# Nanobody variants against a RelE/ParE family toxin

The target is a RelE/ParE family toxin, or possibly one domain of it, from a type II toxin-antitoxin system in Actinomycetota. The site combines the target's N-terminal strand and the loop leading into it with neighbouring helices, and the binder is a 122-residue nanobody (VHH).

Target sequence: MNPTDVELHDEIEAWLSRLGQRDWDRVAVIIDRLATSGAAVRMPLSRSLGDGLFELRFTLRQTARRITYRFTKDGRIVLLTTFRKQRGNERHEVARAKRVAAQCAIEYP

Starting nanobody: QVQLQESGGGLVQPGGSLRLSCAASGFNFRIYAMSWVRQAPGEGREWVSSIGAFGGTTYYADSVKGRFTIARDNVKNTLYLLMDSLKSDDTAVYYCAKDRGLYLNGLNFDYWGQGTQVTVSS

Co-folded model of the target and the binder:
């Protein structure tokens, strides 16, 4: 099975660039699972946020981490935003991710 | 700014070997898939080989499988193509290309190098 191509919005590129090697190795495994599974990826790894937006769910350095993503028309995955899950921040972060996703979809349908 | 600079091309005899290099700068090399694409005179571009961001997943066109080896050095930000058992059909300009993503799907490249000429004499 060929993995689905995974592209990076600016926020994700910057975040990945700051990771040390050990954190990179962990995140790379998570992204590889998404790429291998594509649209078939399911809970607990991925959750739909509505409006074509999804989130990857994993632990990094004992902290719950989220990466939001969408699919393009031609089947590529674009990673959009990332945040640590904290008490009370999910609603704000999902709203932010939806705004980034909408802008991304204009530039890269 | 993204820069890709190929080197290592030249004239070789059939059956010979070459190693191409591509020096990358201006972006975080380790997080992107990288590819080699070639173009023979009067022909369209032909994808040759790709390597994913993890450095362990490689892909080859049927025409080069078993003869060419793609590799990357994420410390030196350099992409390589080791070409063995060269044939006259391998004569082309070889380009280094940066993928938009971590894996190859549909040849979605956003930056290209200048190319390096490989000529296999016959």
């Amino acid at each position: 099975m060929n993995p689905t191509d995974v592209e990076l919005h600016d926020e994700i590129e910057a975040w990945l660039s700051r990771l040390g090697q050990r954190d990179w190795d962990r995140v790379a495994v998570i992204i590889d699972r998404l790429a291998t599974s594509g649209a078939a990826v399911r809970m607990p790894l991925s959750r739909s946020l509505g409006d074509g937006l999804f989130e990857l769910r994993f632990t990094l350095r004992q902290t719950a981490r989220r990466i939001t993503y969408r699919f393009t028309k031609d089947g590529r995955i674009v990673l959009l935003t990332t945040f640590r899950k904290q008490r009370g921040n999910e609603r704000h972060e999902v709203a932010r991710a939806k705004r980034v996703a909408a802008q991304c979809a204009i530039e890269y349908p | 700014q993204v820069q890709l600079q190929e080197s290592g091309g030249g004239l070789v005899q059939p059956g010979g070997s070459l190693r191409l290099s591509c020096a990358a700068s201006g972006f975080n090399f380790r997080i992107y898939a990288m590819s080699w694409v070639r173009q023979a005179p009067g022909e369209g571009r032909e994808w040759v080989s790709s390597i994913g961001a993890f450095g362990g997943t490689t892909y080859y066109a049927d025409s080069v499988k078993g003869r060419f080896t793609i590799a990357r050095d994420n410390v030196k930000n350099t992409l390589y193509l080791l070409m063995d058992s060269l044939k006259s059909d391998d004569t082309a300009v070889y380009y280094c290309a940066k993928d938009r993503g971590l894996y190859l799907n549909g040849l979605n490249f956003d930056y290209w190098g200048q190319g390096t000429q490989v000529t296999v004499s016959s």

Numbering runs sequentially along each chain and follows no antibody scheme. Every structure and effect described here comes from computer modelling of the interface, not from measurement. Each step mutates the parent, meaning the best design so far.

## 1. Tyr32Phe

Once Tyr32Phe is made, the binder is predicted to grip the target about as tightly as the parent does. In CDR1, Tyr32 rests against target Leu8 and Glu13 and hydrogen-bonds to Glu13. Phenylalanine keeps the packing but lacks the hydroxyl for the bond, which suggests that this bond adds little. The parent keeps Tyr32.

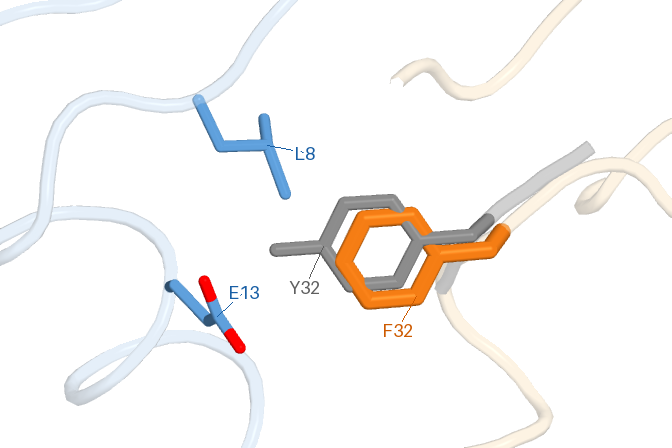
Tyr32Phe beside target Leu8 and Glu13, with the old side chain in gray, the new one in orange and target residues in blue. Dashes in these pictures mark polar contacts in a single prediction; only those that persist from model to model count as bonds in the text.

## 2. Gly101Tyr + Asn105Asp

Per the model, Gly101Tyr + Asn105Asp probably leaves recognition of the target intact. Both positions lie in CDR3. Where glycine only grazed the target, Tyr101 lies against its Asp5, Glu7 and Arg76. Asp105 stays against target Asp5 and adds a backbone hydrogen bond, but brings two negative charges together. Elsewhere, binder Tyr32 loses its packing, while binder Asp99 is no longer close to target Asp5. Gains and losses may cancel, and neither mutation is kept.

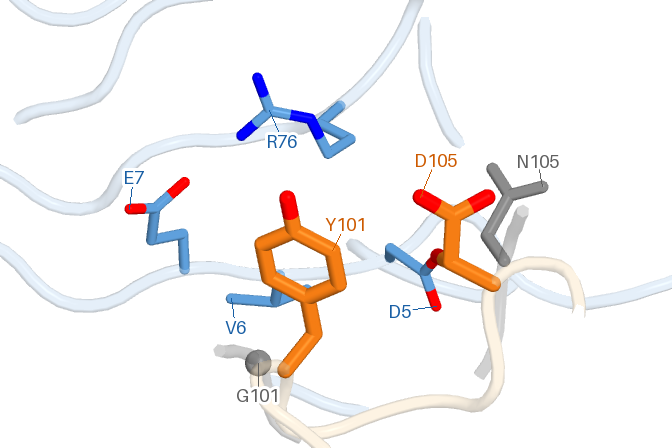
Gly101Tyr + Asn105Asp with target Asp5, Val6, Glu7 and Arg76.

## 3. Asn28Thr + Ile31His

Engineered into the parent, Asn28Thr + Ile31His loosens predicted binding. In the parent's CDR1, Asn28 hydrogen-bonds to target Ser17, and Ile31 nestles among target Leu8, Glu13, Leu16 and Trp24. The variant cannot be placed reliably, so its contacts are unknown. A polar histidine may suit that largely hydrophobic patch poorly, though either mutation could be responsible. Both are dropped.

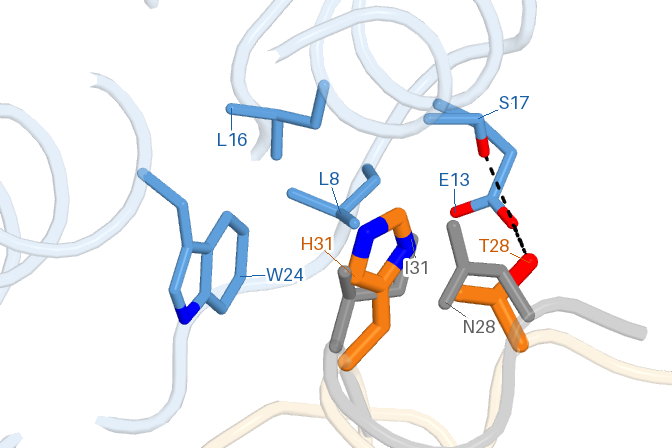
Asn28Thr + Ile31His with target Leu8, Glu13, Leu16, Ser17 and Trp24.

## 4. Ile31Tyr + Asn105Ser

Introducing Ile31Tyr + Asn105Ser is expected to lower binding to the target. Tyrosine is much larger than the isoleucine it replaces, and serine is shorter than the asparagine that leans on target Asp5. No dependable structure emerges, so crowding at binder position 31 is only one plausible cause. The parent is unchanged.

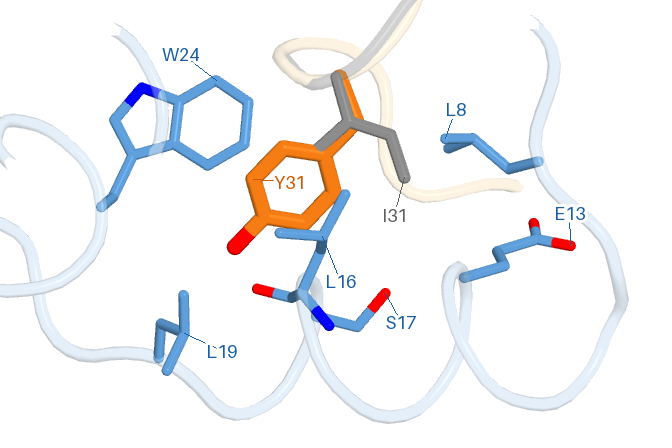
Ile31Tyr, laid onto the parent's pose, with target Leu8, Glu13, Leu16 and Trp24.

## 5. Asn28Pro + Leu102Phe

Asn28Pro + Leu102Phe yields a binder predicted to grip the target more firmly than the parent. In CDR3, Phe102 retains leucine's backbone hydrogen bond with target Val6 and its packing against target Val6 and Ile31, and also reaches target Trp24 and Ala28. Pro28 gives up the hydrogen bond to target Ser17 but rests against both Ser17 and Glu13. Binder Phe54 gains contact with target Val29, while binder Arg100 leaves target Glu7.

The larger ring may fill the space between strand and helix better, but its effect cannot be separated from the proline's. This variant becomes the parent.

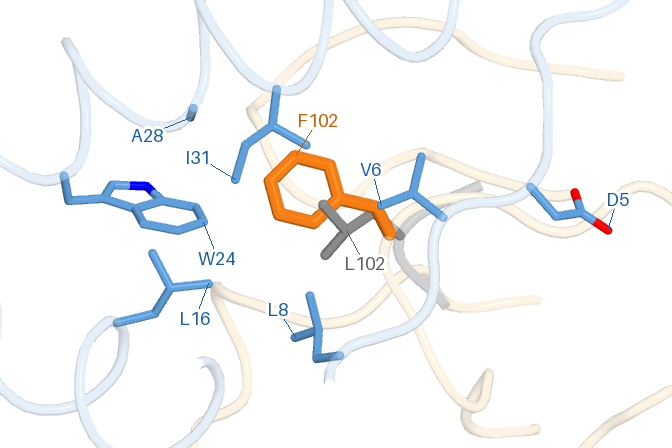
Leu102Phe with target Val6, Trp24, Ala28 and Ile31.

## 6. Ile31Val + Tyr32Glu

Once Ile31Val + Tyr32Glu is made, the binder is expected to hold the target far more loosely than the parent does. The new contacts are uncertain. Valine offers less surface to the patch around target Leu8 and Trp24, and glutamate puts a negative charge where tyrosine bonded to target Glu13. Since phenylalanine is tolerated at binder position 32, ring loss or repulsion seems a likelier problem than the missing bond. Neither mutation is kept.

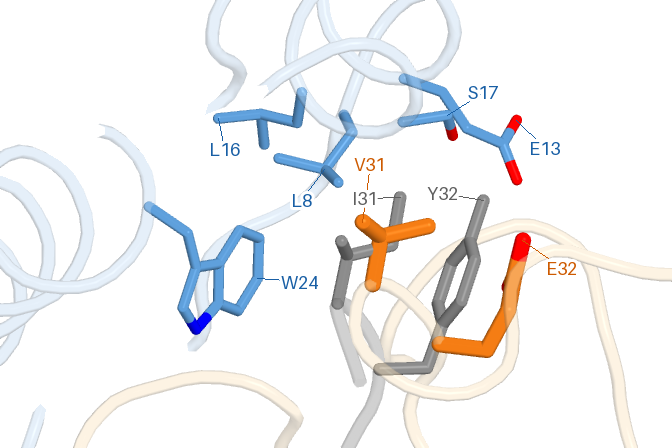
Ile31Val + Tyr32Glu with target Leu8, Glu13, Leu16 and Trp24.

## 7. Pro28Gln + Arg30Gln

Per the model, Pro28Gln + Arg30Gln probably impairs recognition severely. The parent's Arg30, in CDR1, hydrogen-bonds to target Gln21 and to the backbone of target Leu16 and Leu19, while lying against Trp24. Glutamine is shorter and uncharged and may be unable to span these partners. Proline's contacts with target Glu13 and Ser17 are also at stake, and no trustworthy pose is available to tell the effects apart. The parent stands.

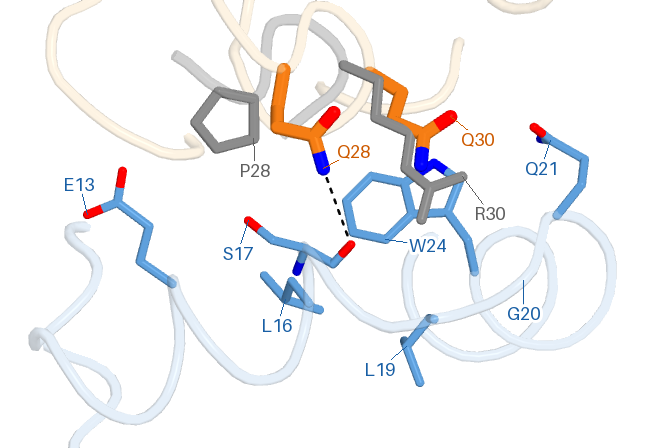
Pro28Gln + Arg30Gln with target Glu13, Leu16, Ser17, Leu19, Gln21 and Trp24.

## 8. Ile31Leu

Engineered into the parent, the Ile31Leu mutation preserves predicted binding. Like isoleucine, leucine touches target Leu8, Glu13, Leu16 and Trp24, so the patch appears to accept another aliphatic side chain of the same size. Elsewhere, binder Tyr103 gains a backbone hydrogen bond to target Asp5, and binder Phe102 loses touch with target Ala28. The parent keeps isoleucine.

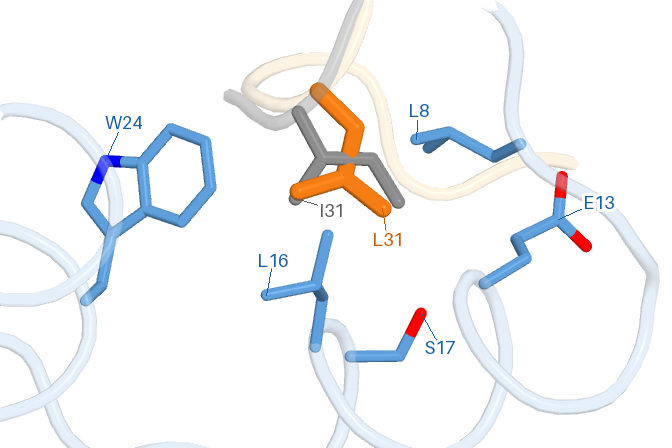
Ile31Leu with target Leu8, Glu13, Leu16 and Trp24.

## 9. Ile31Tyr + Asn105Tyr

Introducing Ile31Tyr + Asn105Tyr is predicted to lower binding sharply. In this parent, Asn105 touches target Asn2 and makes hydrogen bonds with target Pro3 and Asp5. A bulky ring could disturb that arrangement, while the other tyrosine may again crowd the hydrophobic patch. The modelled complex is too uncertain to confirm either idea, and both mutations are dropped.

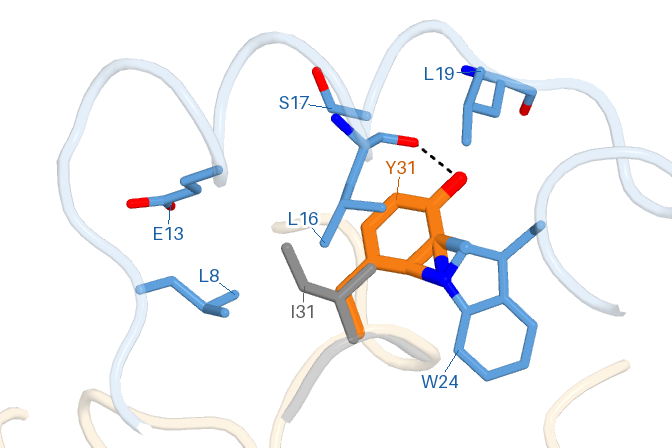
Ile31Tyr with target Leu8, Glu13, Leu16, Leu19 and Trp24.

## 10. Ala53Leu + Tyr103Trp

Ala53Leu + Tyr103Trp yields a binder with a weaker predicted grip than the parent's. In CDR2, Leu53 settles against target Trp24, which alanine only brushed, and the neighbouring Phe54 trades target Val29 for Trp24. In CDR3, Trp103 keeps tyrosine's hydrogen bond to target Asp32 and its contact with Asp32 and Ala35, and adds Pro3. These contacts do not explain the decline. The pair is not kept.

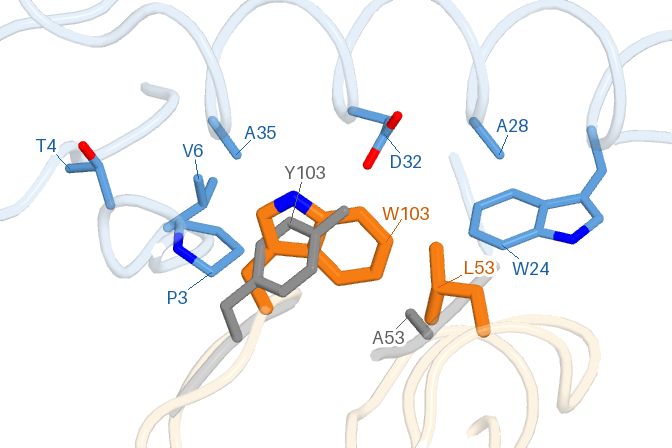
Ala53Leu + Tyr103Trp with target Pro3, Trp24, Asp32 and Ala35.

## 11. Ile31Trp + Ala53Ile

With Ile31Trp + Ala53Ile in place, the binder is predicted to grip far more loosely than the parent. Both mutations add bulk near target Trp24, which the parent's Ile31 packs against and its Ala53 just reaches. Overfilling is a reasonable inference, although the model settles on no clear arrangement for the variant. The parent is retained.

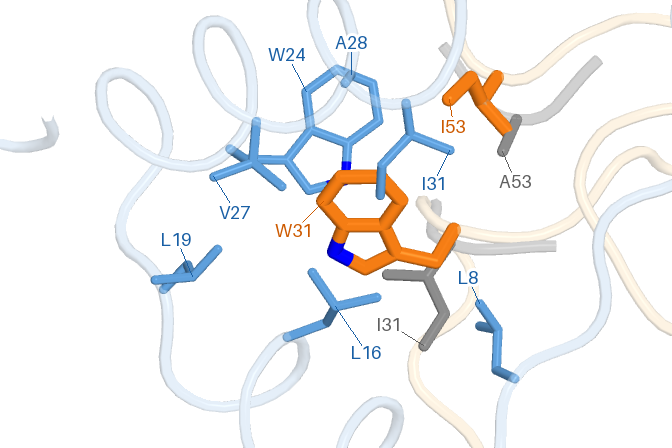
Ile31Trp + Ala53Ile with target Leu8, Leu16, Trp24 and Ala28.

## 12. Arg30Phe + Asn105Thr

According to the model, Arg30Phe + Asn105Thr probably impairs recognition of the target. A phenylalanine side chain cannot supply arginine's hydrogen bonds to target Leu16, Leu19 and Gln21, and threonine may fall short of the target Pro3 backbone that asparagine reaches. The variant's position on the target is unresolved, and either change could contribute. Neither is carried forward.

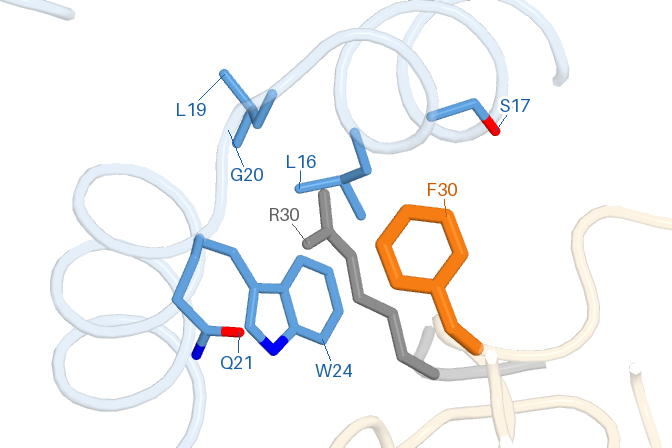
Arg30Phe with target Leu16, Leu19, Gln21 and Trp24.

## 13. Arg30Tyr

Built into the parent, the Arg30Tyr mutation loosens computed binding. Here the loss can be assigned to binder position 30 alone. Although the new contacts cannot be read reliably, a ring with a hydroxyl seems a poor substitute for arginine's flexible chain and guanidinium group, which can lie along target Trp24 while donating hydrogen bonds to backbone carbonyls. Arg30 stays.

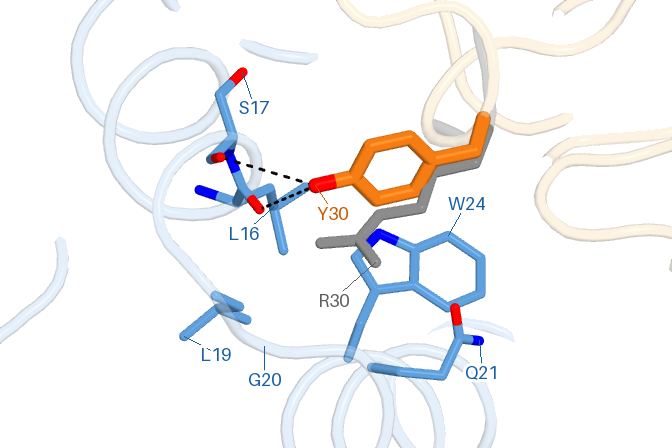
Arg30Tyr with target Leu16, Leu19, Gln21 and Trp24.

## 14. Tyr59His + Tyr103Asn

Introducing Tyr59His + Tyr103Asn is predicted to raise binding greatly. Whereas Tyr103 engaged Asp32 and Ala35 on a target helix, Asn103 hydrogen-bonds to the backbone of target Thr4 and Val6 and touches Asp5. Binder Phe102 now also meets target Asp32. In CDR2, Tyr59 lay against target Pro3, but histidine makes no lasting contact.

Asparagine's amide can both donate and accept hydrogen bonds, which suits an exposed stretch of backbone. That may underlie the gain, although neither mutation is tested alone. Both pass into the new parent.

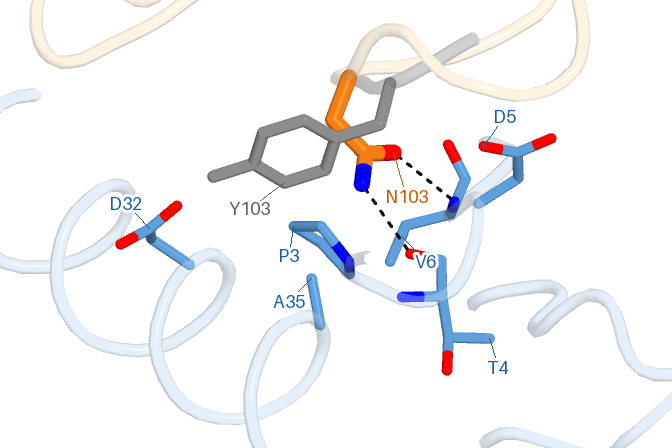
Tyr103Asn with target Thr4, Asp5, Val6, Asp32 and Ala35.

## 15. Arg30Lys + Phe102Leu

Arg30Lys + Phe102Leu yields a binder expected to grip much less firmly than the parent. Lysine keeps the positive charge but exchanges arginine's whole network for a hydrogen bond to the backbone of target Ser17. Leu102 still touches target Trp24 and Ile31, but shifts toward Leu8 and Leu16 and loses its backbone bond with Val6. Binder Asn103 also loses its bond to target Val6. Both CDR1 and CDR3 seem less well anchored, so neither mutation can be singled out. The parent is unchanged.

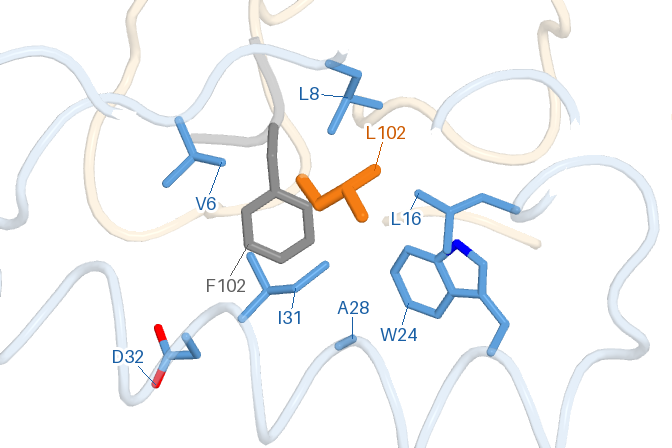
Phe102Leu with target Val6, Leu8, Leu16, Trp24 and Ile31.

## 16. Phe54Trp

Once Phe54Trp is made, the modelled grip is about as tight as the parent's. Either ring at this CDR2 position covers target Ala28, Val29 and Asp32, so this helix face apparently has room for the larger one without rewarding it. Hydrogen bonds from binder Arg100 to target Tyr108 and from binder Asn108 to target Glu7 disappear. The parent keeps Phe54.

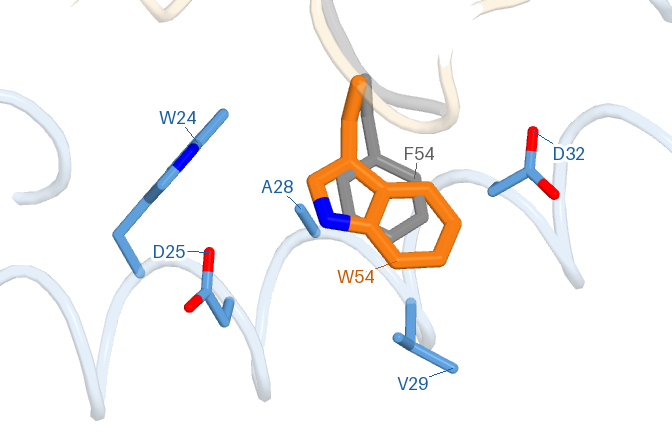
Phe54Trp with target Ala28, Val29 and Asp32.

## 17. Leu104Ala

Per the model, Leu104Ala probably enhances recognition of the target. In CDR3, Leu104 only skims target Asp5, and alanine has no persistent target contact. Binder Arg100 loses its hydrogen bond to target Tyr108, and binder Asn105 its backbone bond to target Asp5. The contacts do not account for the gain, though a smaller side chain might let the loop settle more easily. This variant becomes the parent.

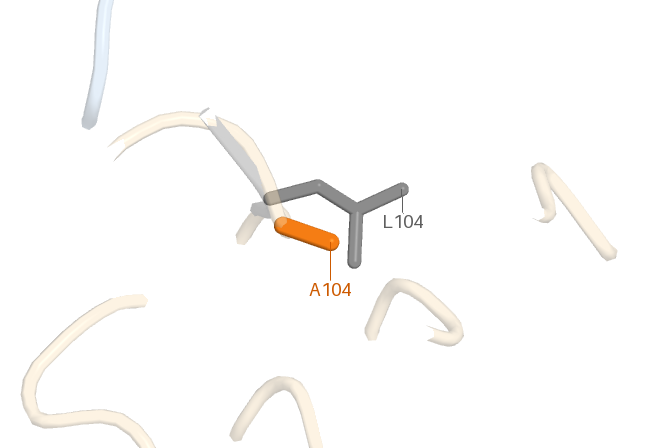
Leu104Ala, with no target residue near enough to be drawn.

## 18. Asn103Tyr + Asn105Gly

Engineered into the parent, Asn103Tyr + Asn105Gly greatly loosens predicted binding. Tyr103 touches target Pro3, Val6, Asp32 and Ala35 and hydrogen-bonds to Asp32, but asparagine's bonds to the Thr4 and Val6 backbone are gone. Gly105 lets go of target Pro3, binder Gly106 loses its bond to target Asp5, and binder Asp99 moves close to that like-charged residue. Together with step 14, this suggests that holding the target's N-terminal backbone matters more than tyrosine's broader contact. Both mutations are dropped.

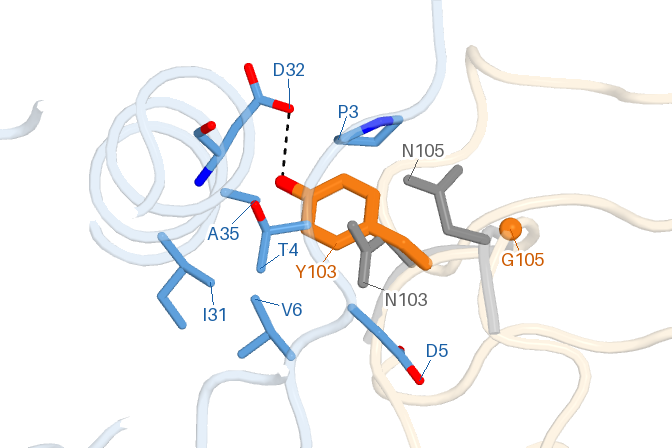
Asn103Tyr + Asn105Gly with target Pro3, Thr4, Asp5, Val6, Asp32 and Ala35.

## 19. Phe102Gln + Asn105Thr

Introducing Phe102Gln + Asn105Thr is expected to lower binding steeply. Gln102 keeps the backbone bond with target Val6 but none of the ring's packing against target Val6, Trp24, Ala28, Ile31 and Asp32. Thr105 touches target Asn2 instead of bonding to Pro3, and binder Gly106 loses its bond to target Asp5. Lost hydrophobic contact is a likely cause, though the missing hydrogen bonds may share the blame. The parent stands.

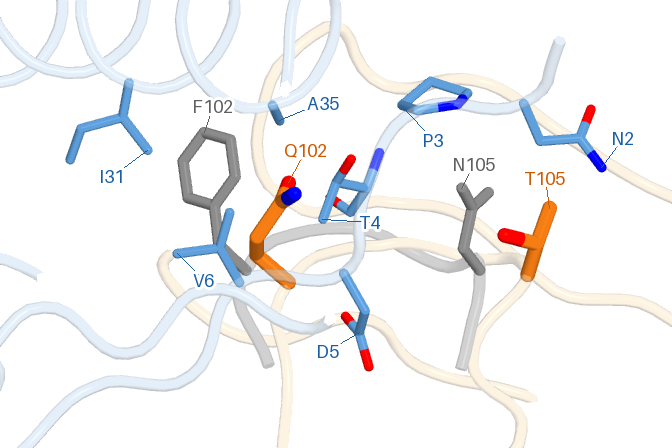
Phe102Gln + Asn105Thr with target Asn2, Pro3, Asp5, Val6 and Ile31.

## The resulting design

The best design overall comes from step 17 and carries Asn28Pro + Tyr59His + Leu102Phe + Tyr103Asn + Leu104Ala. It is predicted to bind far better than the starting nanobody, and its interface is modelled with confidence.

Final sequence: QVQLQESGGGLVQPGGSLRLSCAASGFPFRIYAMSWVRQAPGEGREWVSSIGAFGGTTHYADSVKGRFTIARDNVKNTLYLLMDSLKSDDTAVYYCAKDRGFNANGLNFDYWGQGTQVTVSS

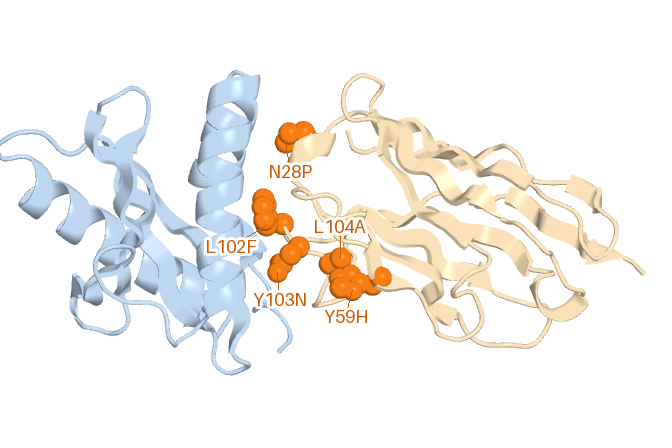
The whole final complex, with the target in pale blue, the binder in pale orange and side chains that differ from the start as orange spheres.

## What this target wants from a binder

The predictions favor hydrophobic packing around target Trp24, flanked by hydrogen bonds to the target's backbone. In CDR1, that means arginine at position 30 and a medium-sized aliphatic residue, isoleucine or leucine, at 31. Tyrosine or phenylalanine serves at binder position 32, as does phenylalanine or tryptophan at 54 in CDR2.

In CDR3, the favored arrangement has Phe102 bridging the target's strand and helix, Asn103 and Asn105 holding its N-terminal backbone, and a small alanine at 104. Binder Pro28 and His59 accompany predicted gains, but their individual value is unknown.

The predictions disfavor replacing binder Arg30, putting a ring at 31, adding bulk at 53, giving up the ring at 102 or placing a large aromatic at 103. A variant with glutamate at 32, near target Glu13, also fares poorly. Apart from Arg30Tyr, these warnings rest on paired mutations, so they describe patterns more than individual effects.